Mutating a nanobody against a plant NAD(P)-binding domain-containing protein

The nanobody covers a largely hydrophobic surface formed by a helix and a neighbouring strand of its target, an NAD(P)-binding domain-containing protein from flowering plants (Mesangiospermae). All structures and binding outcomes here are predictions, with no affinity measurements behind them.

Target sequence, possibly a single domain: MSGKVVCVTGASGYIASWLVKLLLQKGYAVKGSVRDPEEPKKTEHLRQLEGANERLHLLKGNLLEGFI

Starting nanobody: QVQLQESGGGLVQAGGSLRLSCAASERISSNDILGWFRQGPGKEREFAAAIIWGDGSTYYADSVKGRFTISRDNDKNTVYLQMNSLKPDDTAVYYCAAFRPPGRSLGHLGSFKIYWGQGTQVTVSS

Backbone model:
Amino acid sequence: MSGKVVCVTGASGYIASWLVKLLLQKGYAVKGSVRDPEEPKKTEHLRQLEGANERLHLLKGNLLEGFI
Amino acid sequence: QVQLQESGGGLVQAGGSLRLSCAASERISSNDILGWFRQGPGKEREFAAAIIWGDGSTYYADSVKGRFTISRDNDKNTVYLQMNSLKPDDTAVYYCAAFRPPGRSLGHLGSFKIYWGQGTQVTVSS
């Protein structure tokens, strides 16, 4: 399972950020979409997660509409 | 798509136990993550417990560790939450959730799909 890439939309939300943390713990690379990757209050918690430095990539996206 | 049906909620005195069940309408695959979230009066929905279907790894919020146990029955497509030593603060609507990766594997592009049950009320009286 490790080494695979997984996408998570709305990554800054509480539910989605919990999912990102779990996936990073399992060794996945994660591409997370957020409204503004440069807004620290919405992204800093994600960037501090263990493994995020190497395996988390935050992207600007409007994929939230497809995530429900 | 998958439908989730919770059962087992109710009224219980502090110190008591309840077991919640959540049956899925479709087969749950090894990459799916099943869990329980809860929403107490005047509070936001918060994580309680989760299980990765394929390898059975479990995760708990600190507030429930040692008292709640999540488990699964693969043949019945059902996840359970055994809740022991219940406290009034455990009073909440408990929601079953399923997180499905897109496509055939976690490596495919797209979003996880989140499916929610309707919720079941747990009330713990003192």

Numbering is sequential along each chain and follows no antibody scheme. Initially, the binder's framework residues Phe37, Phe47 and Trp116 cover target Ile15 and Trp18. In CDR2, Ala50 meets target Trp18, Tyr59 rests on target Leu22, and Asp55 forms a salt bridge with target Lys26. CDR3 spans the helix and strand. Each design is made from and compared with the reference, the best design so far.

1. F99I+F112A is predicted to bind worse than the starting nanobody. Binder Phe99 lies against target Ile15, Trp18 and Leu19, and binder Phe112 against target Val6, Leu19 and Leu23. Removing both rings may leave this greasy surface poorly covered, although the mutant cannot be placed reliably enough to tell.

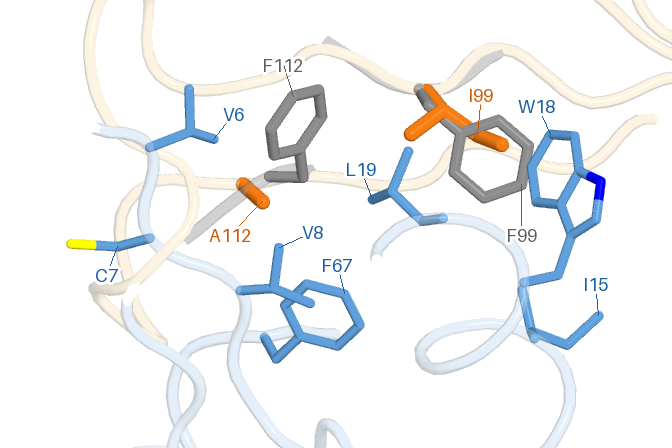
F99I+F112A laid onto the reference pose near target Val6, Ile15, Trp18 and Leu19, with old side chains gray, new ones orange and target residues blue. Throughout, dashed lines are the polar contacts of just the one model drawn; the text counts only contacts that most of the models share.

2. With F99I+R104T+S111I, predicted binding is worse. Binder Arg104 has no stable contact to lose, but Ser111 hydrogen-bonds to target Thr9, which an isoleucine side chain cannot do. No dependable complex emerges, and that change cannot be separated from the other two.

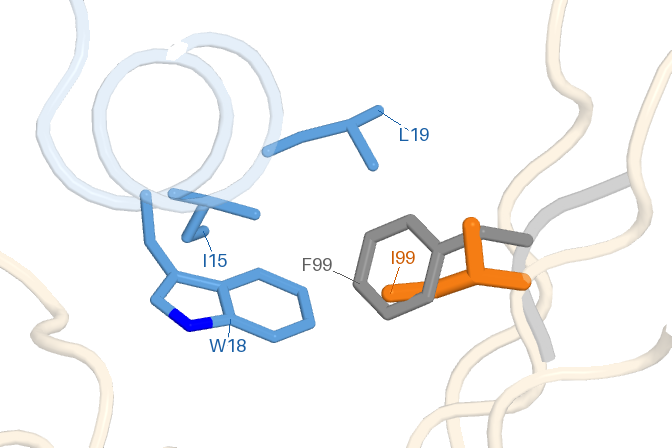
F99I beside target Ile15, Trp18 and Leu19.

3. A50R+G107W+I114W is expected to bind worse. Binder Ala50 sits against target Trp18, where a long, charged arginine may not fit. The tryptophans add bulk at Gly107, which has no lasting partner, and Ile114, which only grazes target Ile15. Where they settle is uncertain.

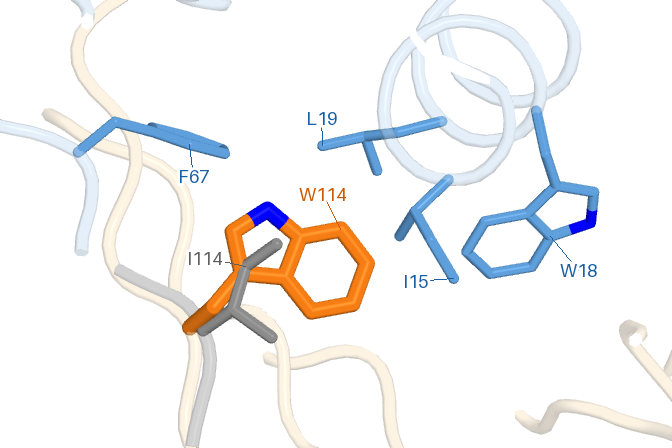
I114W overlaid on the reference pose, with target Ile15, Trp18, Leu19 and Phe67.

4. The prediction for F99I+G107A+S111D is worse binding. Besides shrinking binder residue 99, this design restricts a flexible glycine and puts a charge where serine meets target Thr9. Without a trustworthy bound structure, the cause stays open.

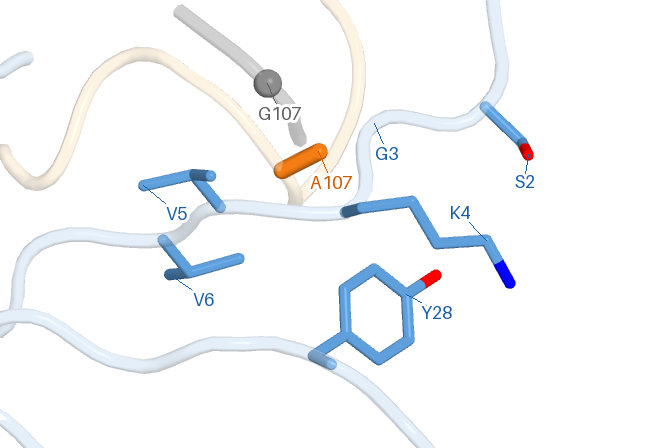
G107A with target Lys4, Val5, Val6 and Tyr28.

5. F99I+G110Y+F112P binds worse in the model. Both phenylalanines that touch target Leu19 are gone, and tyrosine replaces a glycine that skims target Cys7. Proline also constrains the backbone and removes its amide hydrogen, which could disturb CDR3, but the new geometry is unresolved.

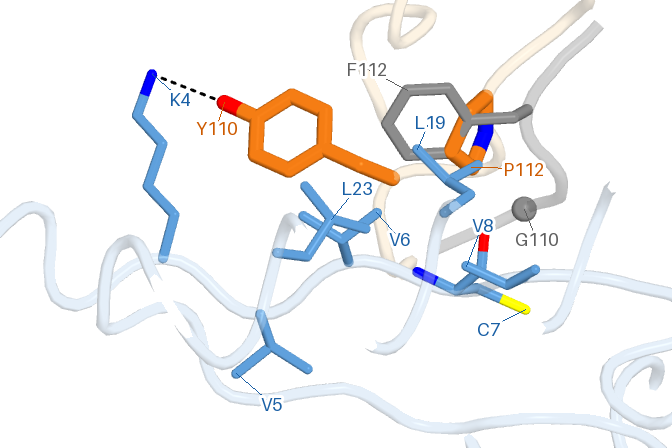
G110Y+F112P near target Val6, Cys7, Leu19 and Leu23.

6. P101L+G110K+F112A is predicted to bind better and becomes the reference. Binder Pro101 has no regular contact, whereas Leu101 nestles against target Val6, Leu23 and Tyr28, taking over part of the patch that Phe112 vacates. Ala112 forms a backbone hydrogen bond with target Cys7, and Lys110 brushes target Cys7 and Phe67. Plausibly the leucine supplies packing while the alanine lets the backbones approach, though no mutation is tested alone.

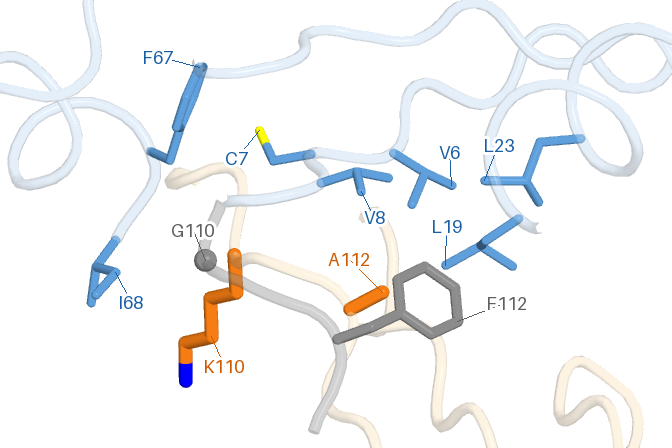
G110K+F112A with target Val6, Cys7, Leu23 and Phe67.

7. A50I+L109V+A112W is predicted to bind far worse than this new reference, and no convincing complex is found. Larger side chains may crowd target Trp18, beside binder position 50, or disrupt the backbone bond from position 112 to target Cys7. Binder Leu109 has only light contacts to lose.

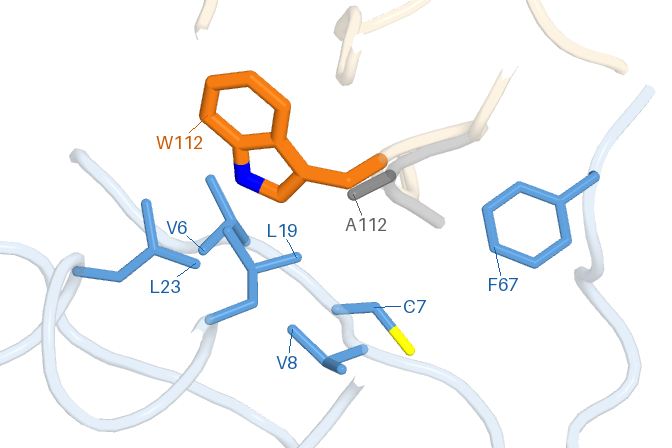
A112W among target Val6, Cys7, Val8 and Leu19.

8. For S57D+L101A+K110L, computed binding is worse. Alanine is probably too short to replace binder Leu101 against target Val6, Leu23 and Tyr28, while binder Ser57 and Lys110 touch the target only faintly. The mutant's placement is too uncertain to confirm this reading.

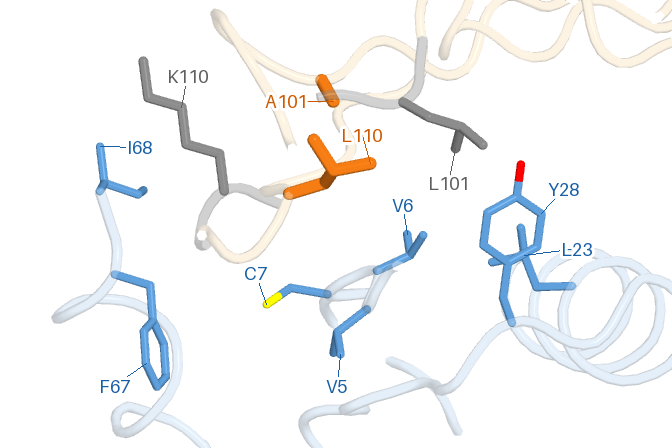
L101A+K110L with target Val6, Cys7, Leu23 and Tyr28.

9. N31K+Y59V+S111Q makes predicted binding far worse. In the reference, binder Asn31 hydrogen-bonds to target Lys4, Tyr59 covers target Leu22, and Ser111 adjoins target Cys7. Lysine facing lysine could repel, and valine lacks tyrosine's reach, but there is no reliable structure to check either idea.

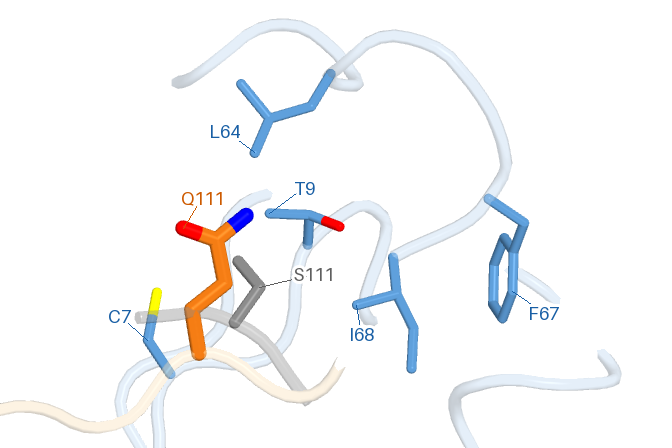
S111Q near target Cys7, Thr9, Phe67 and Ile68.

10. I33Y+D55N+K110R is expected to bind far worse, with no clear binding arrangement. Neutral asparagine cannot keep binder Asp55's salt bridge to target Lys26. Tyrosine may also crowd the target helix around Leu19 and Leu22, which binder Ile33 just reaches. Arginine preserves the charge at binder position 110.

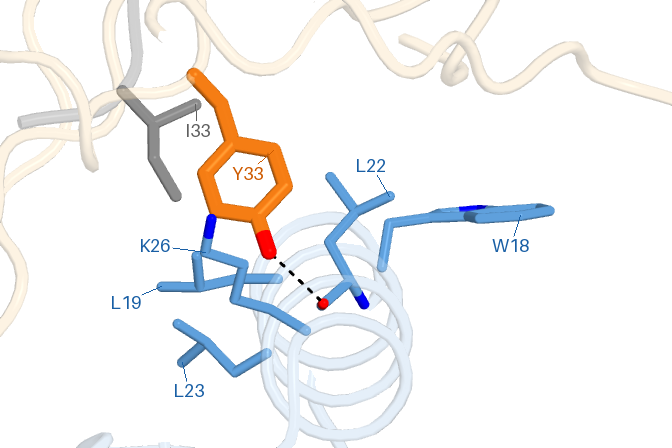
I33Y beside target Trp18, Leu19, Leu22 and Leu23.

11. N31Q+K110L+S111W is predicted to bind worse. Binder Leu110 lies against target Lys4 and Val6 and pairs its backbone with target Val5 and Cys7. Trp111 contacts target Cys7, Leu64, Phe67 and Ile68, and binder His108 gains a backbone bond to target Val5. Gln31 loses the hydrogen bond to target Lys4, but with so much gained, the contacts do not readily explain the result.

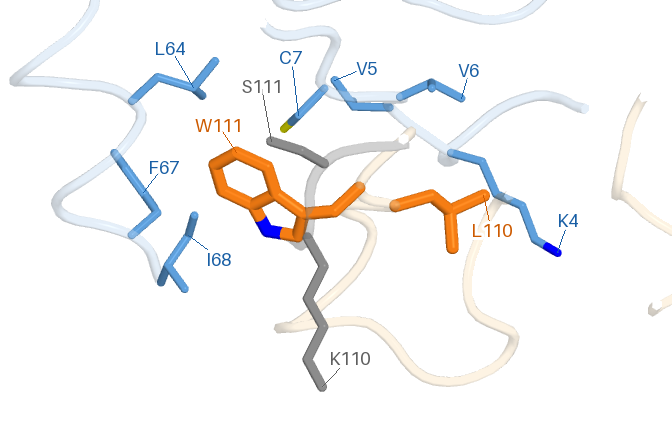
K110L+S111W with target Lys4, Val5, Val6, Cys7, Phe67 and Ile68.

12. Modelled binding is far worse for D55F+F99L+L109I. The binder gives up the acid facing target Lys26, trades a ring for a smaller side chain beside target Trp18, and shifts a branch point near target Cys7. The lost charge is a reasonable suspect, although the complex is poorly defined.

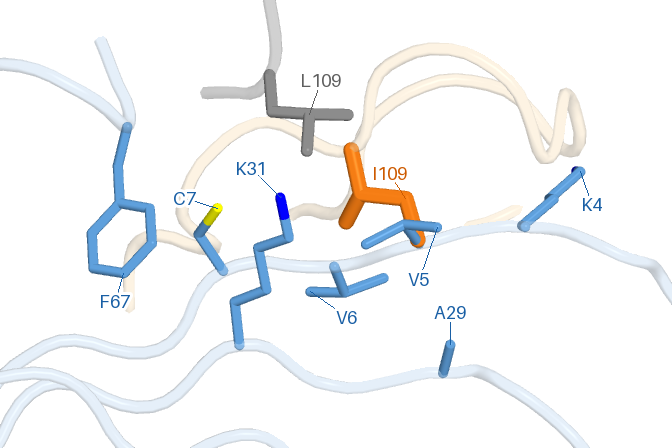
L109I superimposed on the reference pose, near target Val5, Cys7, Lys31 and Phe67.

13. D55N+L109V+K110R is predicted to bind far worse and cannot be positioned with confidence. The mutations at binder positions 109 and 110 are conservative and affect only glancing contacts. That points toward the missing salt bridge with target Lys26, though K110R accompanies D55N here as in design 10.

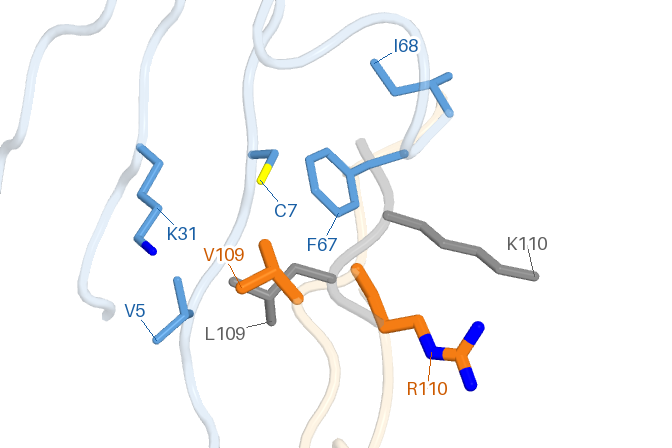
L109V+K110R beside target Cys7, Lys31 and Phe67.

14. S57D+F99H+R104S yields worse predicted binding. Binder Asp57 gains a salt bridge to target Lys26, and Ser104 grazes target Lys4. However, His99 keeps only target Leu19, losing Ile15 and Trp18, and binder Phe37 and Ala50 also come away from that tryptophan. A polar ring seems ill suited to this hydrophobic centre.

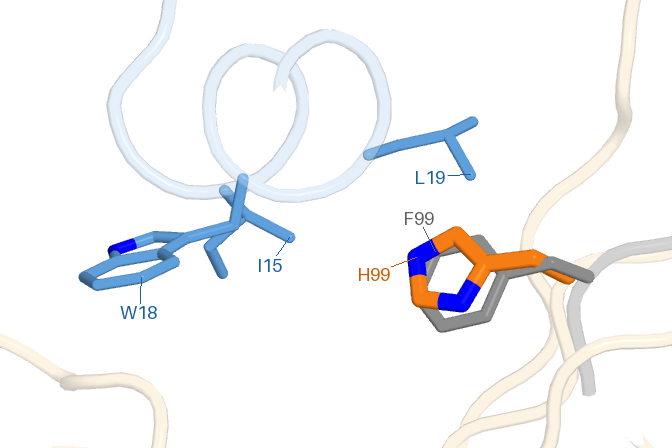
F99H with target Ile15, Trp18 and Leu19.

15. I33V+I52L+L101F is computed to bind worse. All three mutations remain hydrophobic, so shape may matter: valine shortens binder residue 33, leucine rebranches the side chain against target Lys26, and phenylalanine enlarges the one against target Val6, Leu23 and Tyr28. The new contacts cannot be established.

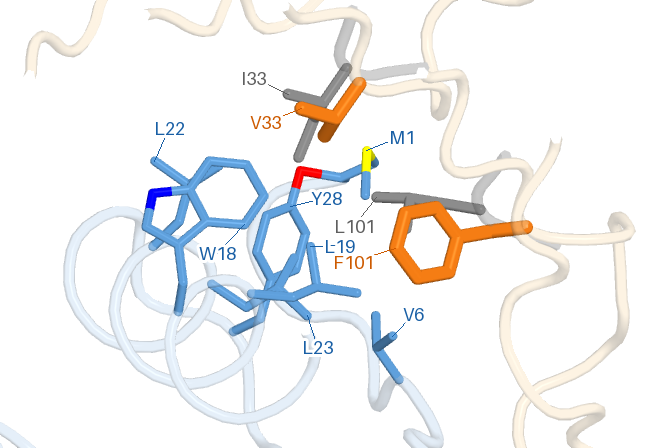
I33V+L101F near target Val6, Leu22, Leu23 and Tyr28.

16. S57D+L109E is predicted to bind better, and both mutations join the reference. Where binder Ser57 scarcely reaches target Lys26, Asp57 forms a salt bridge. Glu109 keeps only a light touch on target Cys7, shedding leucine's faint contacts with target Lys31, Gly66 and Phe67. The bridge is the likeliest benefit, though it is not isolated. In designs 8 and 14, the accompanying mutations may outweigh it.

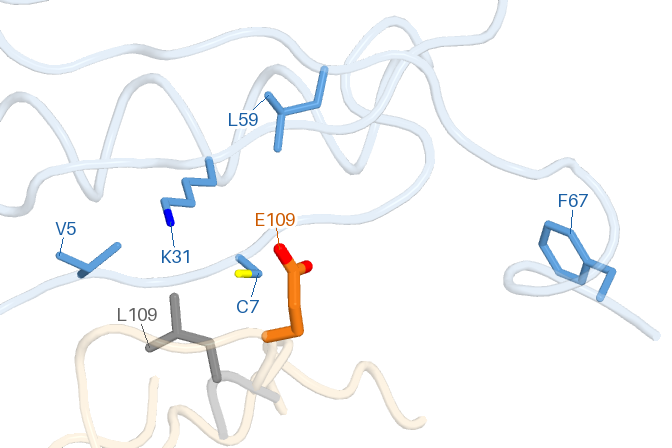
L109E with target Val5, Cys7, Lys31 and Phe67.

17. With D55Q+D57Q+I114Y, expected binding is far worse than for the updated reference. Glutamines can hydrogen-bond but cannot balance the charge of target Lys26 as the aspartates do. Tyrosine also adds bulk near target Ile15, and no credible complex is available to separate these effects.

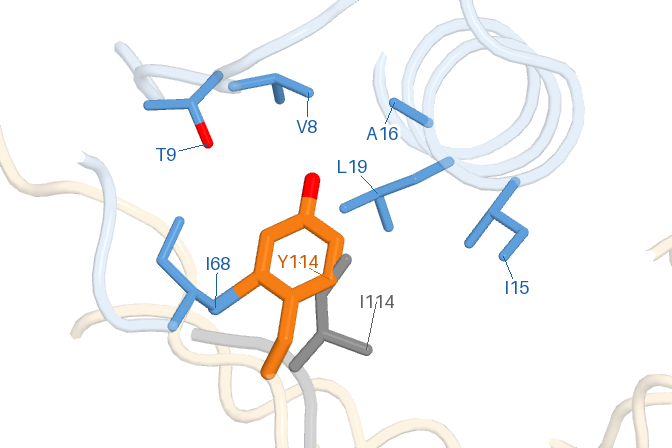
I114Y near target Val8, Thr9, Ile15 and Leu19.

18. D55W+Y59I+G107R is predicted to bind far worse, and its orientation is uncertain. The binder loses an acid at target Lys26 and the ring on target Leu22, while gaining a positive charge at a position without a steady partner. Keeping Asp57 is apparently not enough to compensate.

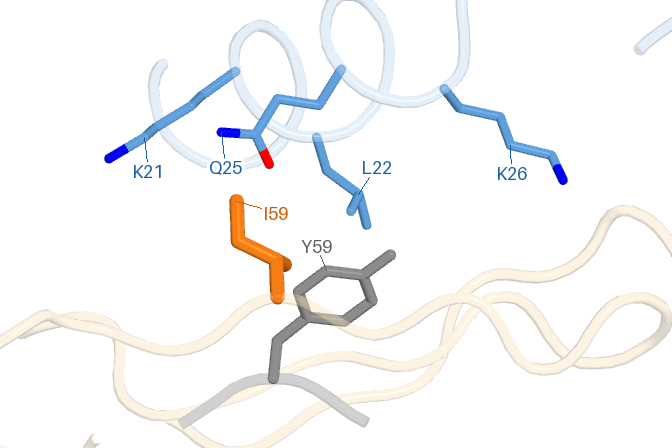
Y59I beside target Lys21, Leu22, Gln25 and Lys26.

19. F99I+P102L+S111I is predicted to bind better and is carried forward. Binder Ile99 releases target Ile15 but holds Trp18 and Leu19. Ile111 keeps serine's contact with target Cys7 and adds Ile68, while Leu102 loses proline's slight touch on target Val6. Elsewhere, binder Leu101 regains packing against target Val6, and Lys110 gains a backbone bond to target Val5. CDR3 may therefore fit the strand more closely. F99I and S111I both appear in earlier designs with worse predictions, so their value seems to depend on the surrounding sequence.

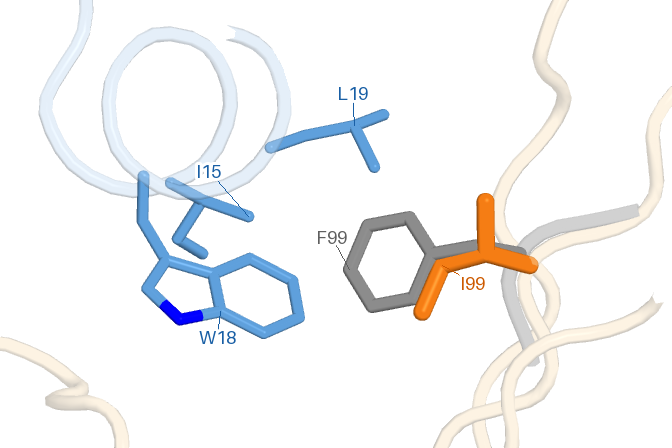
F99I and target Ile15, Trp18 and Leu19.

Design 19 is the best overall, carrying S57D+F99I+P101L+P102L+L109E+G110K+S111I+F112A. It is predicted to bind far better than the start, with moderate confidence in its modelled interface.

Final nanobody: QVQLQESGGGLVQAGGSLRLSCAASERISSNDILGWFRQGPGKEREFAAAIIWGDGDTYYADSVKGRFTISRDNDKNTVYLQMNSLKPDDTAVYYCAAIRLLGRSLGHEKIAKIYWGQGTQVTVSS

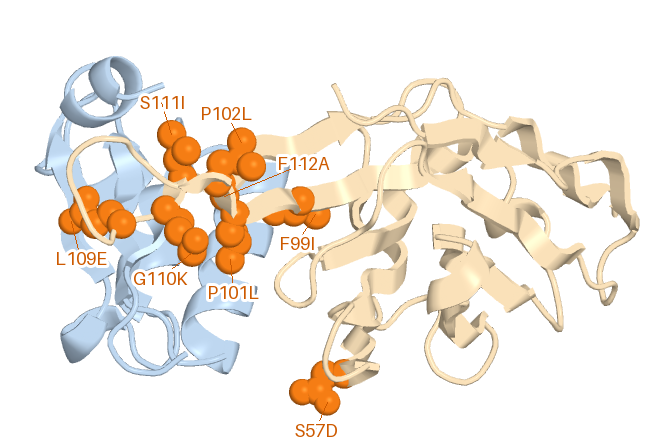
The final complex, with the target pale blue, the binder pale orange and mutated side chains as orange spheres.

On the target helix, the predictions favor hydrophobic cover for Ile15, Trp18, Leu19 and Leu22. The binder supplies it through Ile33, the aromatic Phe37, Phe47, Tyr59 and Trp116, a small Ala50 and a nonpolar residue at 99. Target Lys26 is best met by acids at binder positions 55 and 57.

Along the target strand, they favor backbone pairing of binder Lys110 and Ala112 with the target's Val5 to Cys7 segment. Aliphatic side chains flank this pairing, with Leu101 on target Val6 and Tyr28, and Ile111 on target Cys7 and Ile68. In the final model, binder Glu109 also forms a salt bridge with target Lys31.

The predictions argue against removing binder Asp55's charge, enlarging Ala50 or Ala112, replacing Tyr59 with a smaller aliphatic residue, resizing Leu101 or putting histidine at 99. Each of these preferences is inferred from mutations made in combination.